The target is a PAS domain-containing protein from Ferrovibrio sp., possibly just one domain of it.

Target sequence: MEHGLASLIVDMPDAKLQAVARHWMTLHYAGGGIPRLRAVDALQLGQALSDIWILDLHDDGMPRVHLAGETLADWFGRCLKGLRLSEIYNADMLPLILNMVRQVSETPAILLQQAHSLPTNRSFTVPFHRLALPLCDDAGAIRHVLGISVFSSRAGHGQGPVRTSIERERLYPLRVTAAERAASTERAAAMVA

Our starting point, and first lead, is a 63-residue minibinder: MRRRVYVTRHRVSRDEIPFDDDDDDYLLAIYAVRDPDNGRRYYRVFIRDGDDYYYVEVYDDDD

Predicted starting complex, target first:
């Protein structure tokens, strides 16, 4: 019961990511599965609320922003709610972002990334950490991704579409056999290597 | 006597929702708000629960 929670929380590099992970893990153990969006409690997210985002997953394969905190809206220079990911990321970045969403929703798994963002109109990069976790709808199907992106600096945002370069990532598979867990770990290591 | 006092539900009509989002369930929007009198930051989190619309205020209390 407490093993997965302790390991995930310790791996979080930032207190806001830790708060999101802790809340998700609490719901996970209380409910015995992937939490429902309706169970997410904004009071438990606290200061992380400015940095969270939620995606709705659709059968057309193009997720839409359910909501996003002010940090991402500021970073992209626009309100993000309701936008398709294809309206946010250009053709070069979109496949990478869609792959991230598929890793979380289809494995299913929790994904932790150390990354850099390069605003389109700037020549410098901004480090950030991203945590993404699956959520179910009321029918028990994985239809959402809860995430949080914490940037090391607020400089340079407000410039529209950005490039993302993923430096490291770790995948936490949620329901696998020992053989399937080993295969998922090898896939994750190959991506990082 | 201590009651839970950090969460107040502020009922709103559908017309008061900042976004026209007829199909959203539950968490609708998060707005960062700064109190003009004291500069304290907090969040308004808009929620739909069936036919009920409300927001809660989540205070940034890390002093």
């Amino acid at each position: 019961m407490e093993h997965g929670l302790a390991s995930l929380i310790v791996d979080m590099p930032d207190a806001k990511l830790q708060a999101v992970a802790r809340h998700w893990m609490t719901l996970h153990y209380a409910g015995g599965g992937i939490p429902r969006l309706r169970a997410v409690d904004a009071l438990q997210l606290g200061q992380a609320l400015s940095d969270i985002w939620i995606l709705d997953l659709h059968d057309d394969g193009m997720p839409r922003v359910h909501l996003a905190g002010e940090t991402l809206a500021d970073w992209f220079g626009r309100c993000l709610k309701g936008l398709r990911l294809s309206e946010i990321y250009n053709a070069d970045m979109l496949p990478l972002i869609l792959n991230m969403v598929r890793q979380v929703s289809e494995t299913p798994a929790i994904l932790l990334q150390q990354a850099h963002s390069l605003p389109t109109n700037r020549s410098f990069t901004v480090p950030f950490h991203r945590l993404a976790l699956p959520l179910c709808d009321d029918a028990g199907a994985i239809r959402h991704v809860l995430g949080i992106s914490v940037f090391s600096s607020r400089a340079g945002h407000g410039q529209g579409p950005v490039r993302t370069s993923i430096e490291r990532e770790r995948l936490y598979p949620l329901r696998v056999t020992a053989a399937e867990r080993a295969a998922s770990t090898e896939r994750a290591a190959a991506m990082v290597a | 006597m201590r009651r839970r006092v950090y969460v107040t539900r502020h009922r709103v009509s559908r017309d008061e929702i900042p976004f026209d989002d007829d199909d959203d369930d539950y968490l609708l929007a998060i707005y960062a708000v700064r109190d003009p009198d004291n500069g304290r930051r907090y969040y308004r989190v808009f929620i739909r629960d069936g036919d009920d619309y409300y927001y809660v205020e989540v205070y940034d209390d890390d002093d």

The target's site combines greasy helical residues (Leu43, Leu49), a strand carrying His66 and Leu67, and charges such as Arg38, Glu70 and Lys81. All structures and binding outcomes here are computed, with no experiment behind them. Mutated residues belong to the binder, and their contact partners to the target.

Round 1. Does binding survive Tyr26→Met + Leu28→Tyr + Asp60→Arg + Asp62→Thr intact? Tyr26 lies against Leu37, Arg38 and Val40, Leu28's backbone hydrogen-bonds to Lys81, and both aspartates meet Gln47.

Result: No, predicted binding weakens sharply. The model cannot place the binder reliably, so the cause is unclear.

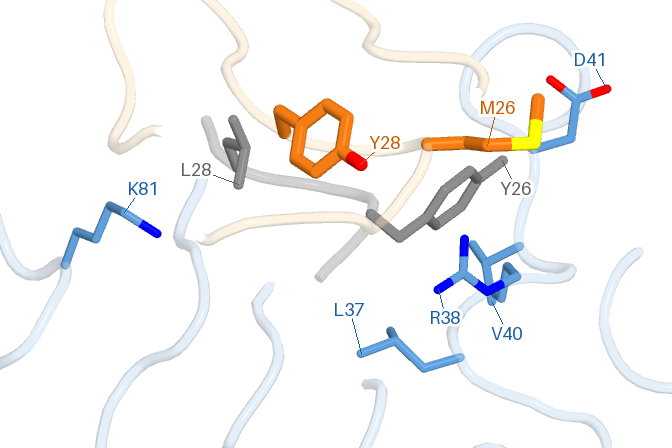
Tyr26→Met + Leu28→Tyr near Leu37, Arg38 and Lys81, with old side chains gray, new ones orange and target residues blue. In every panel, a dashed line is a polar contact in that particular model; the text goes by what most predictions agree on, which may be fewer bonds.

Round 2. Is Asp21→Ile + Ala32→Ser + Val58→Pro + Asp62→Lys affinity-enhancing, affinity-reducing or neutral? Asp21 forms a salt bridge with Lys81, Ala32 touches Glu70, Val58 meets Ala42, Leu43 and Leu49, and Asp62 hydrogen-bonds to Gln47.

Result: Predicted to be affinity-reducing, with an uncertain pose. Proline may disrupt the fourth strand, where Val58 sits.

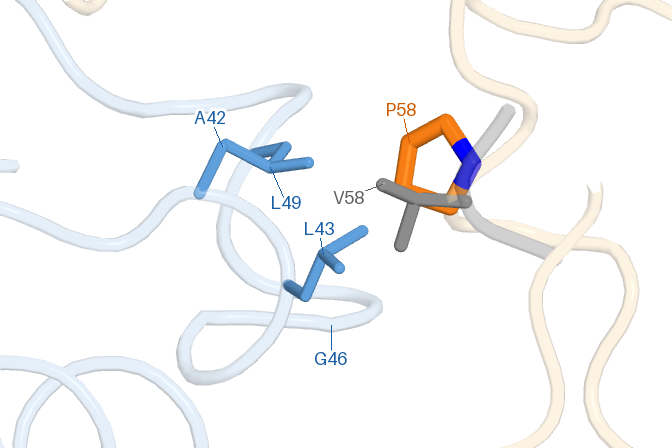
Val58→Pro beside Ala42, Leu43 and Leu49.

Round 3. Does Tyr26→Phe + Leu27→Ile + Leu28→Phe + Asp62→Thr raise, lower or preserve binding? Loop residue Leu27 touches Val40 and hydrogen-bonds through its backbone to His66; the others sit as in round 1.

Result: It lowers predicted binding. The chemistry changes modestly, but no dependable pose emerges to explain the loss.

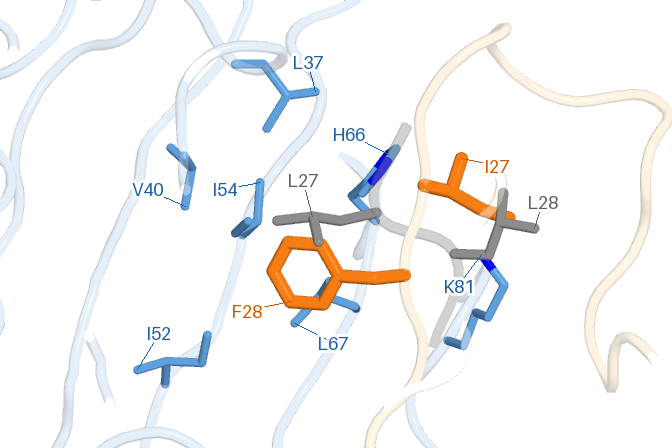
Leu27→Ile + Leu28→Phe near Val40, His66 and Lys81.

Round 4. Is the binder worse after Tyr26→Gly + Tyr43→Phe? Tyr26 hydrogen-bonds to Val40's backbone, while third-strand Tyr43 rests against Leu49 and Ser50.

Result: No, it is predicted to bind far better and becomes the current lead. Phe43 adds Gln47, Gly26 only grazes Leu37 and Arg38, and binder Asp22 gains a hydrogen bond to His66. Glycine may let the loop resettle, though either mutation could be responsible.

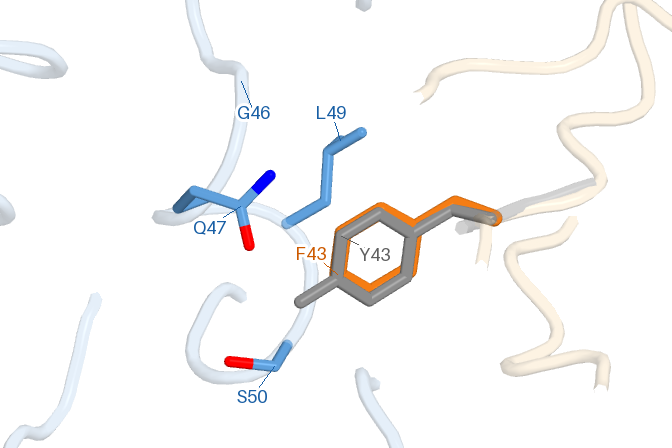
Tyr43→Phe beside Gln47, Leu49 and Ser50.

Round 5. Keep, cut or indifferent on Leu27→Lys + Leu28→Arg + Ile30→His + Val58→Ile? The leucines make backbone bonds to His66 and Lys81, second-strand Ile30 contacts Leu49, Ile52 and Leu67, and Val58 meets Leu43 and Leu49.

Result: Cut; predicted binding is much worse, with no trustworthy pose. Charged and polar side chains probably suit this greasy surface poorly.

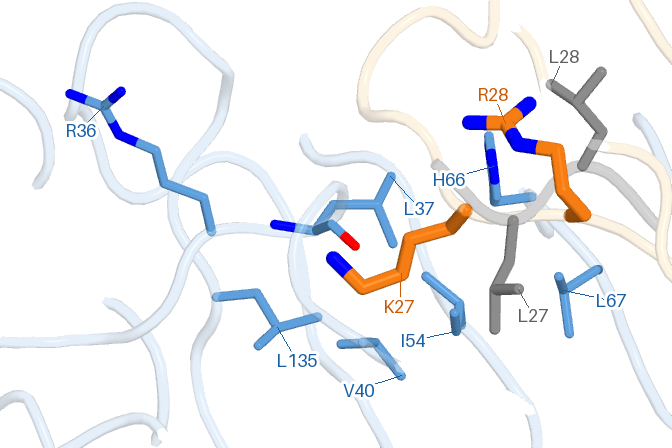
Leu27→Lys + Leu28→Arg overlaid on the earlier pose, near Val40, His66 and Leu67.

Round 6. True or false: with Asp24→Ala + Gly26→Glu + Ile30→Val + Phe43→Leu, binding falls below the current lead's? Asp24 hydrogen-bonds to His144, Gly26 skims Leu37 and Arg38, and Ile30 and Phe43 share Leu49.

Result: True, by a wide predicted margin, and the pose is unresolved. Losing glycine's flexibility or the aromatic ring could each contribute.

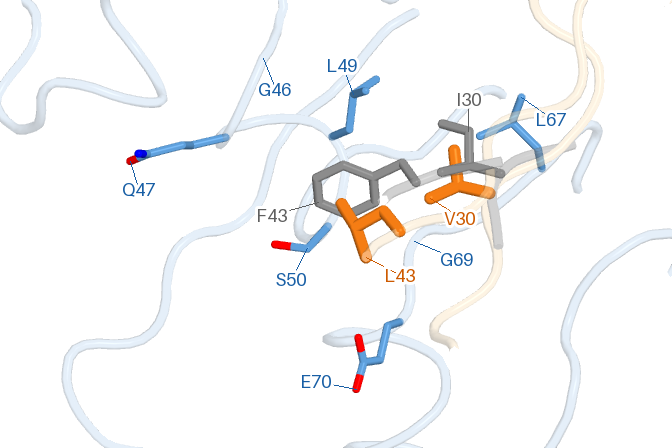
Ile30→Val + Phe43→Leu around Gln47, Leu49 and Leu67.

Round 7. Does binding come through Ala29→Trp + Ile30→Phe + Val58→Tyr + Asp60→Ser intact? Ala29 brushes Leu67, Ile30 and Val58 share Leu49, and Asp60 hydrogen-bonds to Gln47.

Result: No, predicted binding drops steeply. Phe30 adds Gly69 and Tyr58 bonds to Ala42's backbone, but binder Ala32 and Phe43 lose Glu70 and Ser50, respectively. The added bulk may displace them.

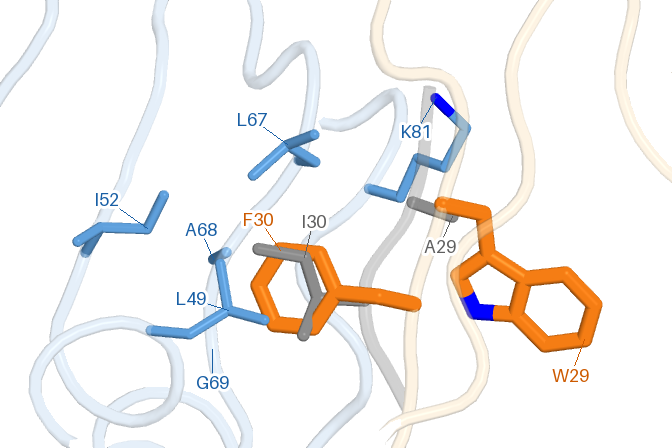
Ala29→Trp + Ile30→Phe near Leu49, Ile52 and Leu67.

Round 8. How does Asp25→Asn + Leu27→Ile + Val56→Leu + Asp60→Phe classify: enhancing, reducing or neutral? Asp25 touches Arg38 near the like-charged Asp138, Leu27 meets Val40 and His66, Val56 has no stable partner, and Asp60 bonds to Gln47.

Result: Affinity-enhancing in the prediction, making this the current lead. Asn25 hydrogen-bonds to Asp138, Ile27 adds Ala42 and Leu67, and Phe60 covers Gly46 and Leu49. Reduced repulsion and extra hydrophobic contact plausibly both help.

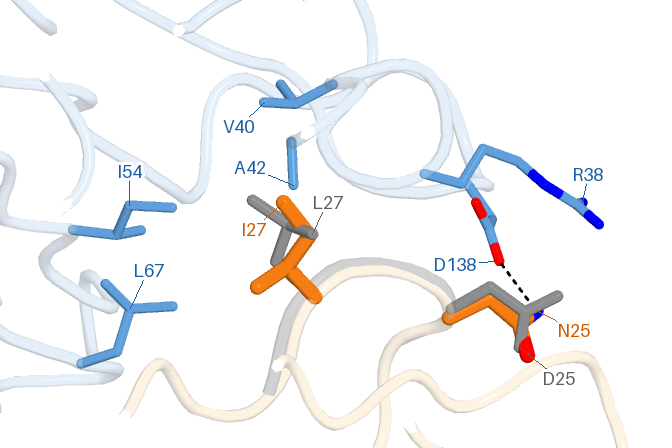
Asp25→Asn + Leu27→Ile near Arg38, Val40, Leu67 and Asp138.

Round 9. Will Val5→His + Ala29→Val + Arg41→His + Val45→Ala raise, lower or preserve binding? Val5 grazes Leu43, Ala29 grazes Leu67 and Lys81, Arg41 lacks a consistent partner, and Val45 touches Ala42.

Result: It lowers predicted binding greatly, leaving the placement uncertain. All four are strand residues, so the binder's own sheet may suffer.

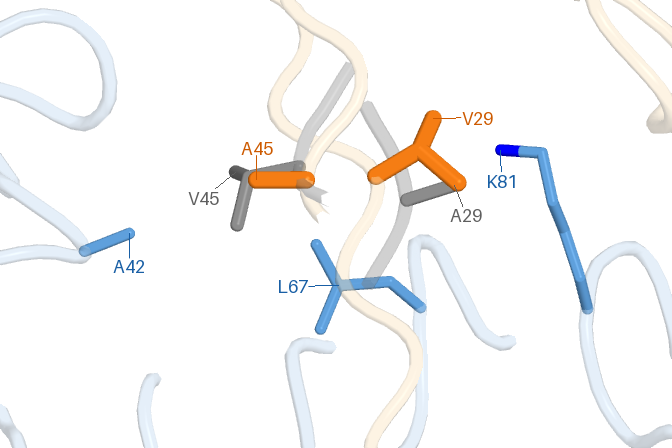
Ala29→Val + Val45→Ala near Ala42, Leu67 and Lys81.

Round 10. Does Val7→Asn + Phe19→Leu + Asn25→Thr + Asp62→Pro make a worse binder? Val7 touches Leu43, Phe19 leans on Lys81, Asn25 bonds to Asp138, and Asp62 skims Gln47.

Result: Yes, far worse by prediction. Asn7, Leu19 and Pro62 hold no lasting contacts, Thr25 keeps only Arg38, and binder Asp49 loses its salt bridge to Arg38. These losses probably add up.

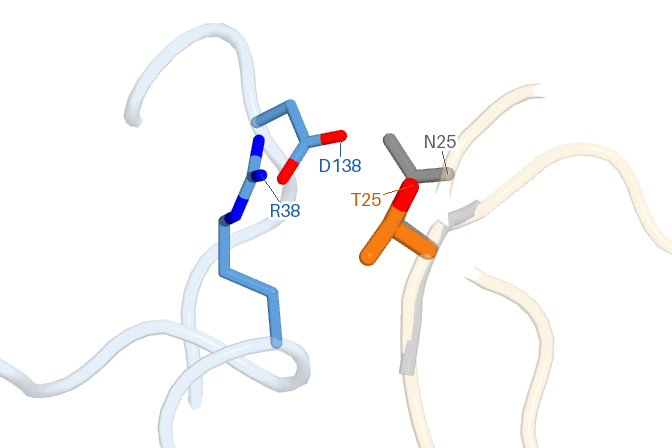
Asn25→Thr beside Arg38 and Asp138.

Round 11. What is the call on Arg2→Lys + Arg4→Ile + Ile30→Val + Val58→Ile: keep, cut or indifferent? Neither arginine engages the target steadily, Ile30 contacts Leu49, Ile52 and Leu67, and Val58 touches Leu43.

Result: Keep; predicted binding improves, giving a new lead. Ile4 joins Ile58 on Leu43, Lys2's backbone bonds to Gln47, and binder Met1 reaches Ala15, Lys16 and Ala19. The newly docked N-terminus may outweigh Val30's loss of Ile52.

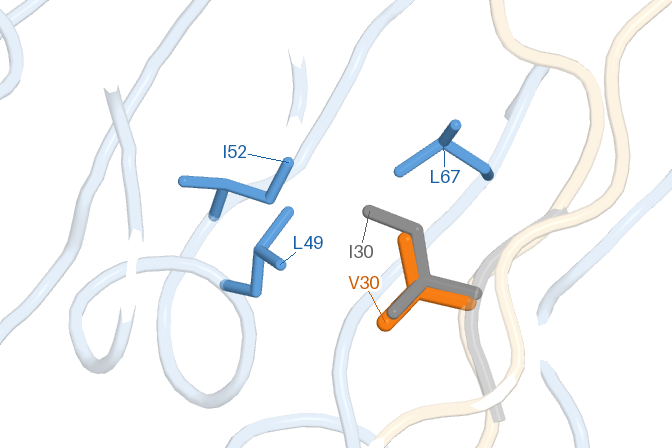
Ile30→Val near Leu49, Ile52 and Leu67.

Round 12. True or false: Asp24→Glu + Ile27→Met + Leu28→Ala + Leu56→Ser leaves binding weaker than the current lead's? Asp24 touches Leu37 near Asp56, Ile27 meets His66 and Leu67, Leu28 bonds to Lys81, and Leu56 now touches Leu43.

Result: False; predicted binding is about equal, so the lead stays. Glu24 reaches His144, Met27 adds Val40 and Ala42, and Ser56 lets go of Leu43. Ala28 retains the backbone bond, suggesting that leucine's side chain is dispensable.

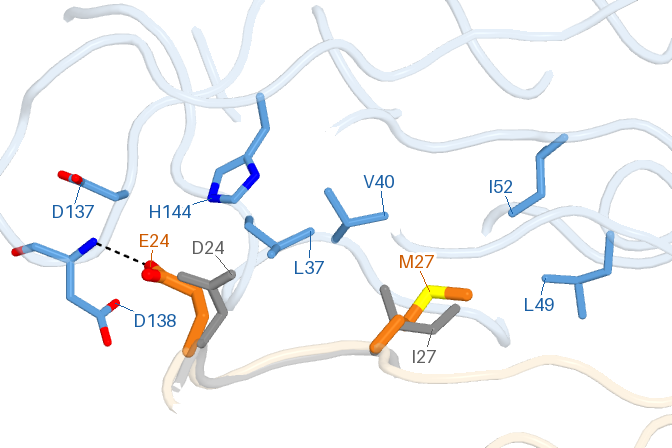
Asp24→Glu + Ile27→Met near Leu37, Val40 and His144.

Round 13. Does binding survive Asp22→Thr + Ile27→Trp + Ala29→Met + Asp49→Gln? Asp22 and Ile27 hydrogen-bond to His66, Ala29 brushes Leu67, and Asp49 pairs with Arg38.

Result: No, it is predicted to weaken greatly, without a credible pose. Glutamine cannot form the salt bridge, and tryptophan may be too large.

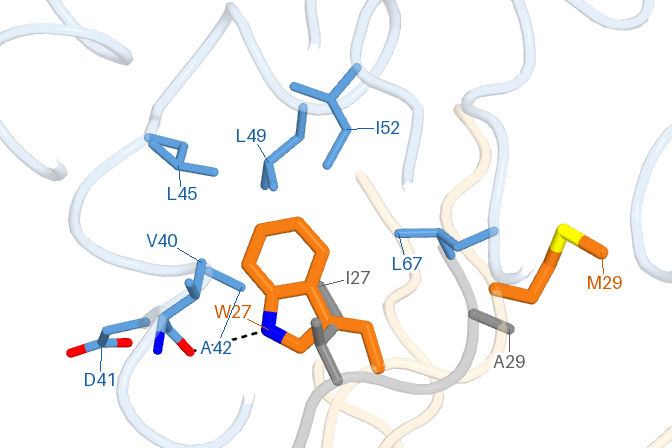
Ile27→Trp + Ala29→Met near Val40, Ala42 and Leu67.

Round 14. Is Leu28→Pro + Ala29→Leu affinity-enhancing, affinity-reducing or neutral? Both sit in the second strand, Leu28 bonding to Lys81 and Ala29 grazing Leu67.

Result: Strongly affinity-reducing in the model, which finds no reliable pose. Proline lacks a backbone NH and may distort the strand, though Leu29 could also crowd it.

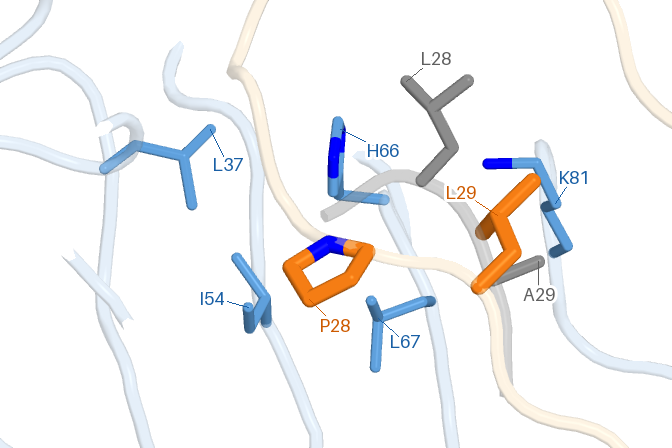
Leu28→Pro + Ala29→Leu overlaid on the earlier pose, near His66, Leu67 and Lys81.

Round 15. Does Ala29→Thr + Ala32→Leu + Phe43→Gln + Leu56→His raise, lower or preserve binding? The alanines border Leu67 and Glu70, Phe43 spans Gln47, Leu49 and Ser50, and Leu56 meets Leu43.

Result: It lowers predicted binding. Gln43 hydrogen-bonds to Ser50 and Thr29 reaches Lys81, but binder Val30 loses Leu49 and Leu67. Polar gains apparently fail to replace that hydrophobic contact.

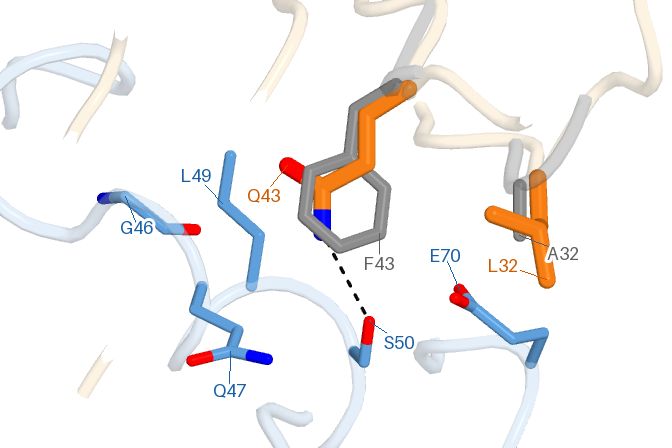
Ala32→Leu + Phe43→Gln near Leu49, Ser50 and Glu70.

Round 16. Is the binder worse after Arg3→Lys + Ala32→Ser? Arg3 has no regular partner, and Ala32 touches Glu70.

Result: No, it is predicted to bind about the same, and the lead stands. Ser32 and binder Arg41 form polar bonds with Glu70, perhaps merely replacing water.

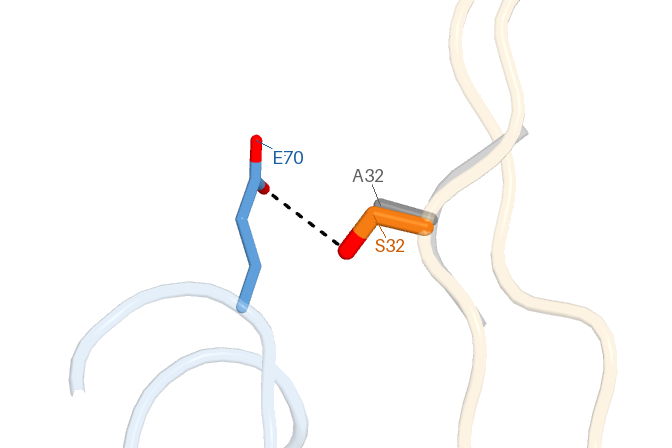
Ala32→Ser beside Glu70.

Round 17. Keep, cut or indifferent on Asp24→Tyr + Val30→Leu? Asp24 sits by Leu37 and the like-charged Asp56, while Val30 contacts Leu49 and Leu67.

Result: Indifferent; predicted binding is flat, so neither is carried forward. Tyr24 removes the repulsion and reaches His144, and Leu30 recovers Ile52. The contacts don't explain why this brings no gain.

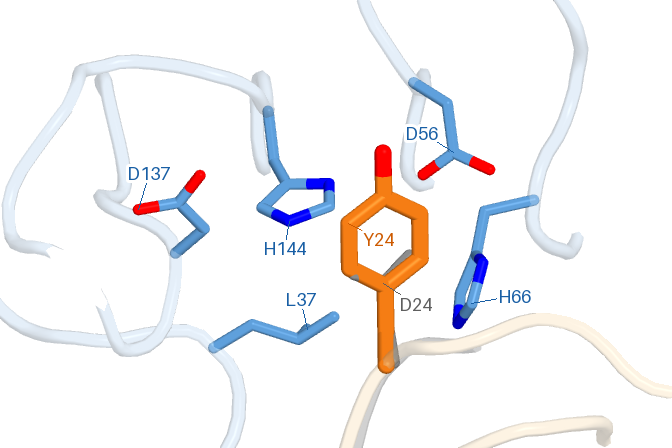
Asp24→Tyr near Leu37, Asp56 and His144.

Round 18. True or false: with Met1→Ser + Ala29→Val + Ala32→Gln + Asp49→Thr, binding no longer matches the current lead's? Met1 touches Ala15, Lys16, Ala19 and Gln47, the alanines border Leu67 and Glu70, and Asp49 pairs with Arg38.

Result: True, predicted binding is far weaker. Ser1 and Thr49 disengage, and binder Lys2 loses its bond to Gln47. Releasing both the N-terminus and the salt bridge is a likely cause.

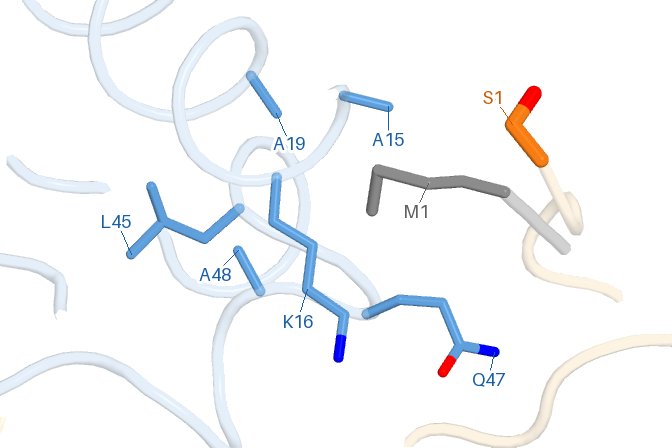
Met1→Ser near Ala15, Lys16, Ala19 and Gln47.

The best design is round 11's, which also carries the mutations of rounds 4 and 8. It has a confidently modelled interface and is predicted to bind far better than the start.

Final sequence: MKRIVYVTRHRVSRDEIPFDDDDDNGILAVYAVRDPDNGRRYFRVFIRDGDDYYYLEIYFDDD

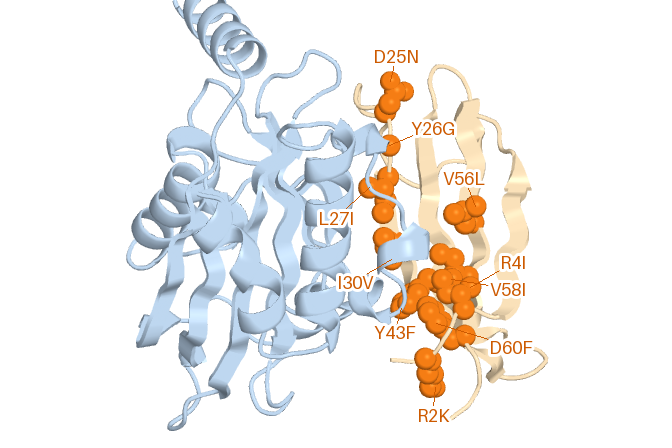
The final complex, with the target pale blue, the binder pale orange and mutated side chains as orange spheres.

So what does this target want? Mutations always came in groups, so individual preferences are inferences. The predictions favor aliphatic side chains at binder positions 4, 7 and 58 against Leu43, and mid-sized ones at 27 and 30 against Leu67. They favor phenylalanine at 43 and 60 around Gln47, and Met1 against the helix bearing Ala15.

Around that core, they favor Gly26 in the loop, neutral Asn25 beside Asp138, acidic Asp49 opposite Arg38, and backbone bonds from 27 and 28 to His66 and Lys81. Position 24 tolerates variety. They disfavor strand prolines, polar replacements in the greasy center, very large aromatics at 27 or 30, and enlarging Ala29, which appears only in variants predicted to bind worse.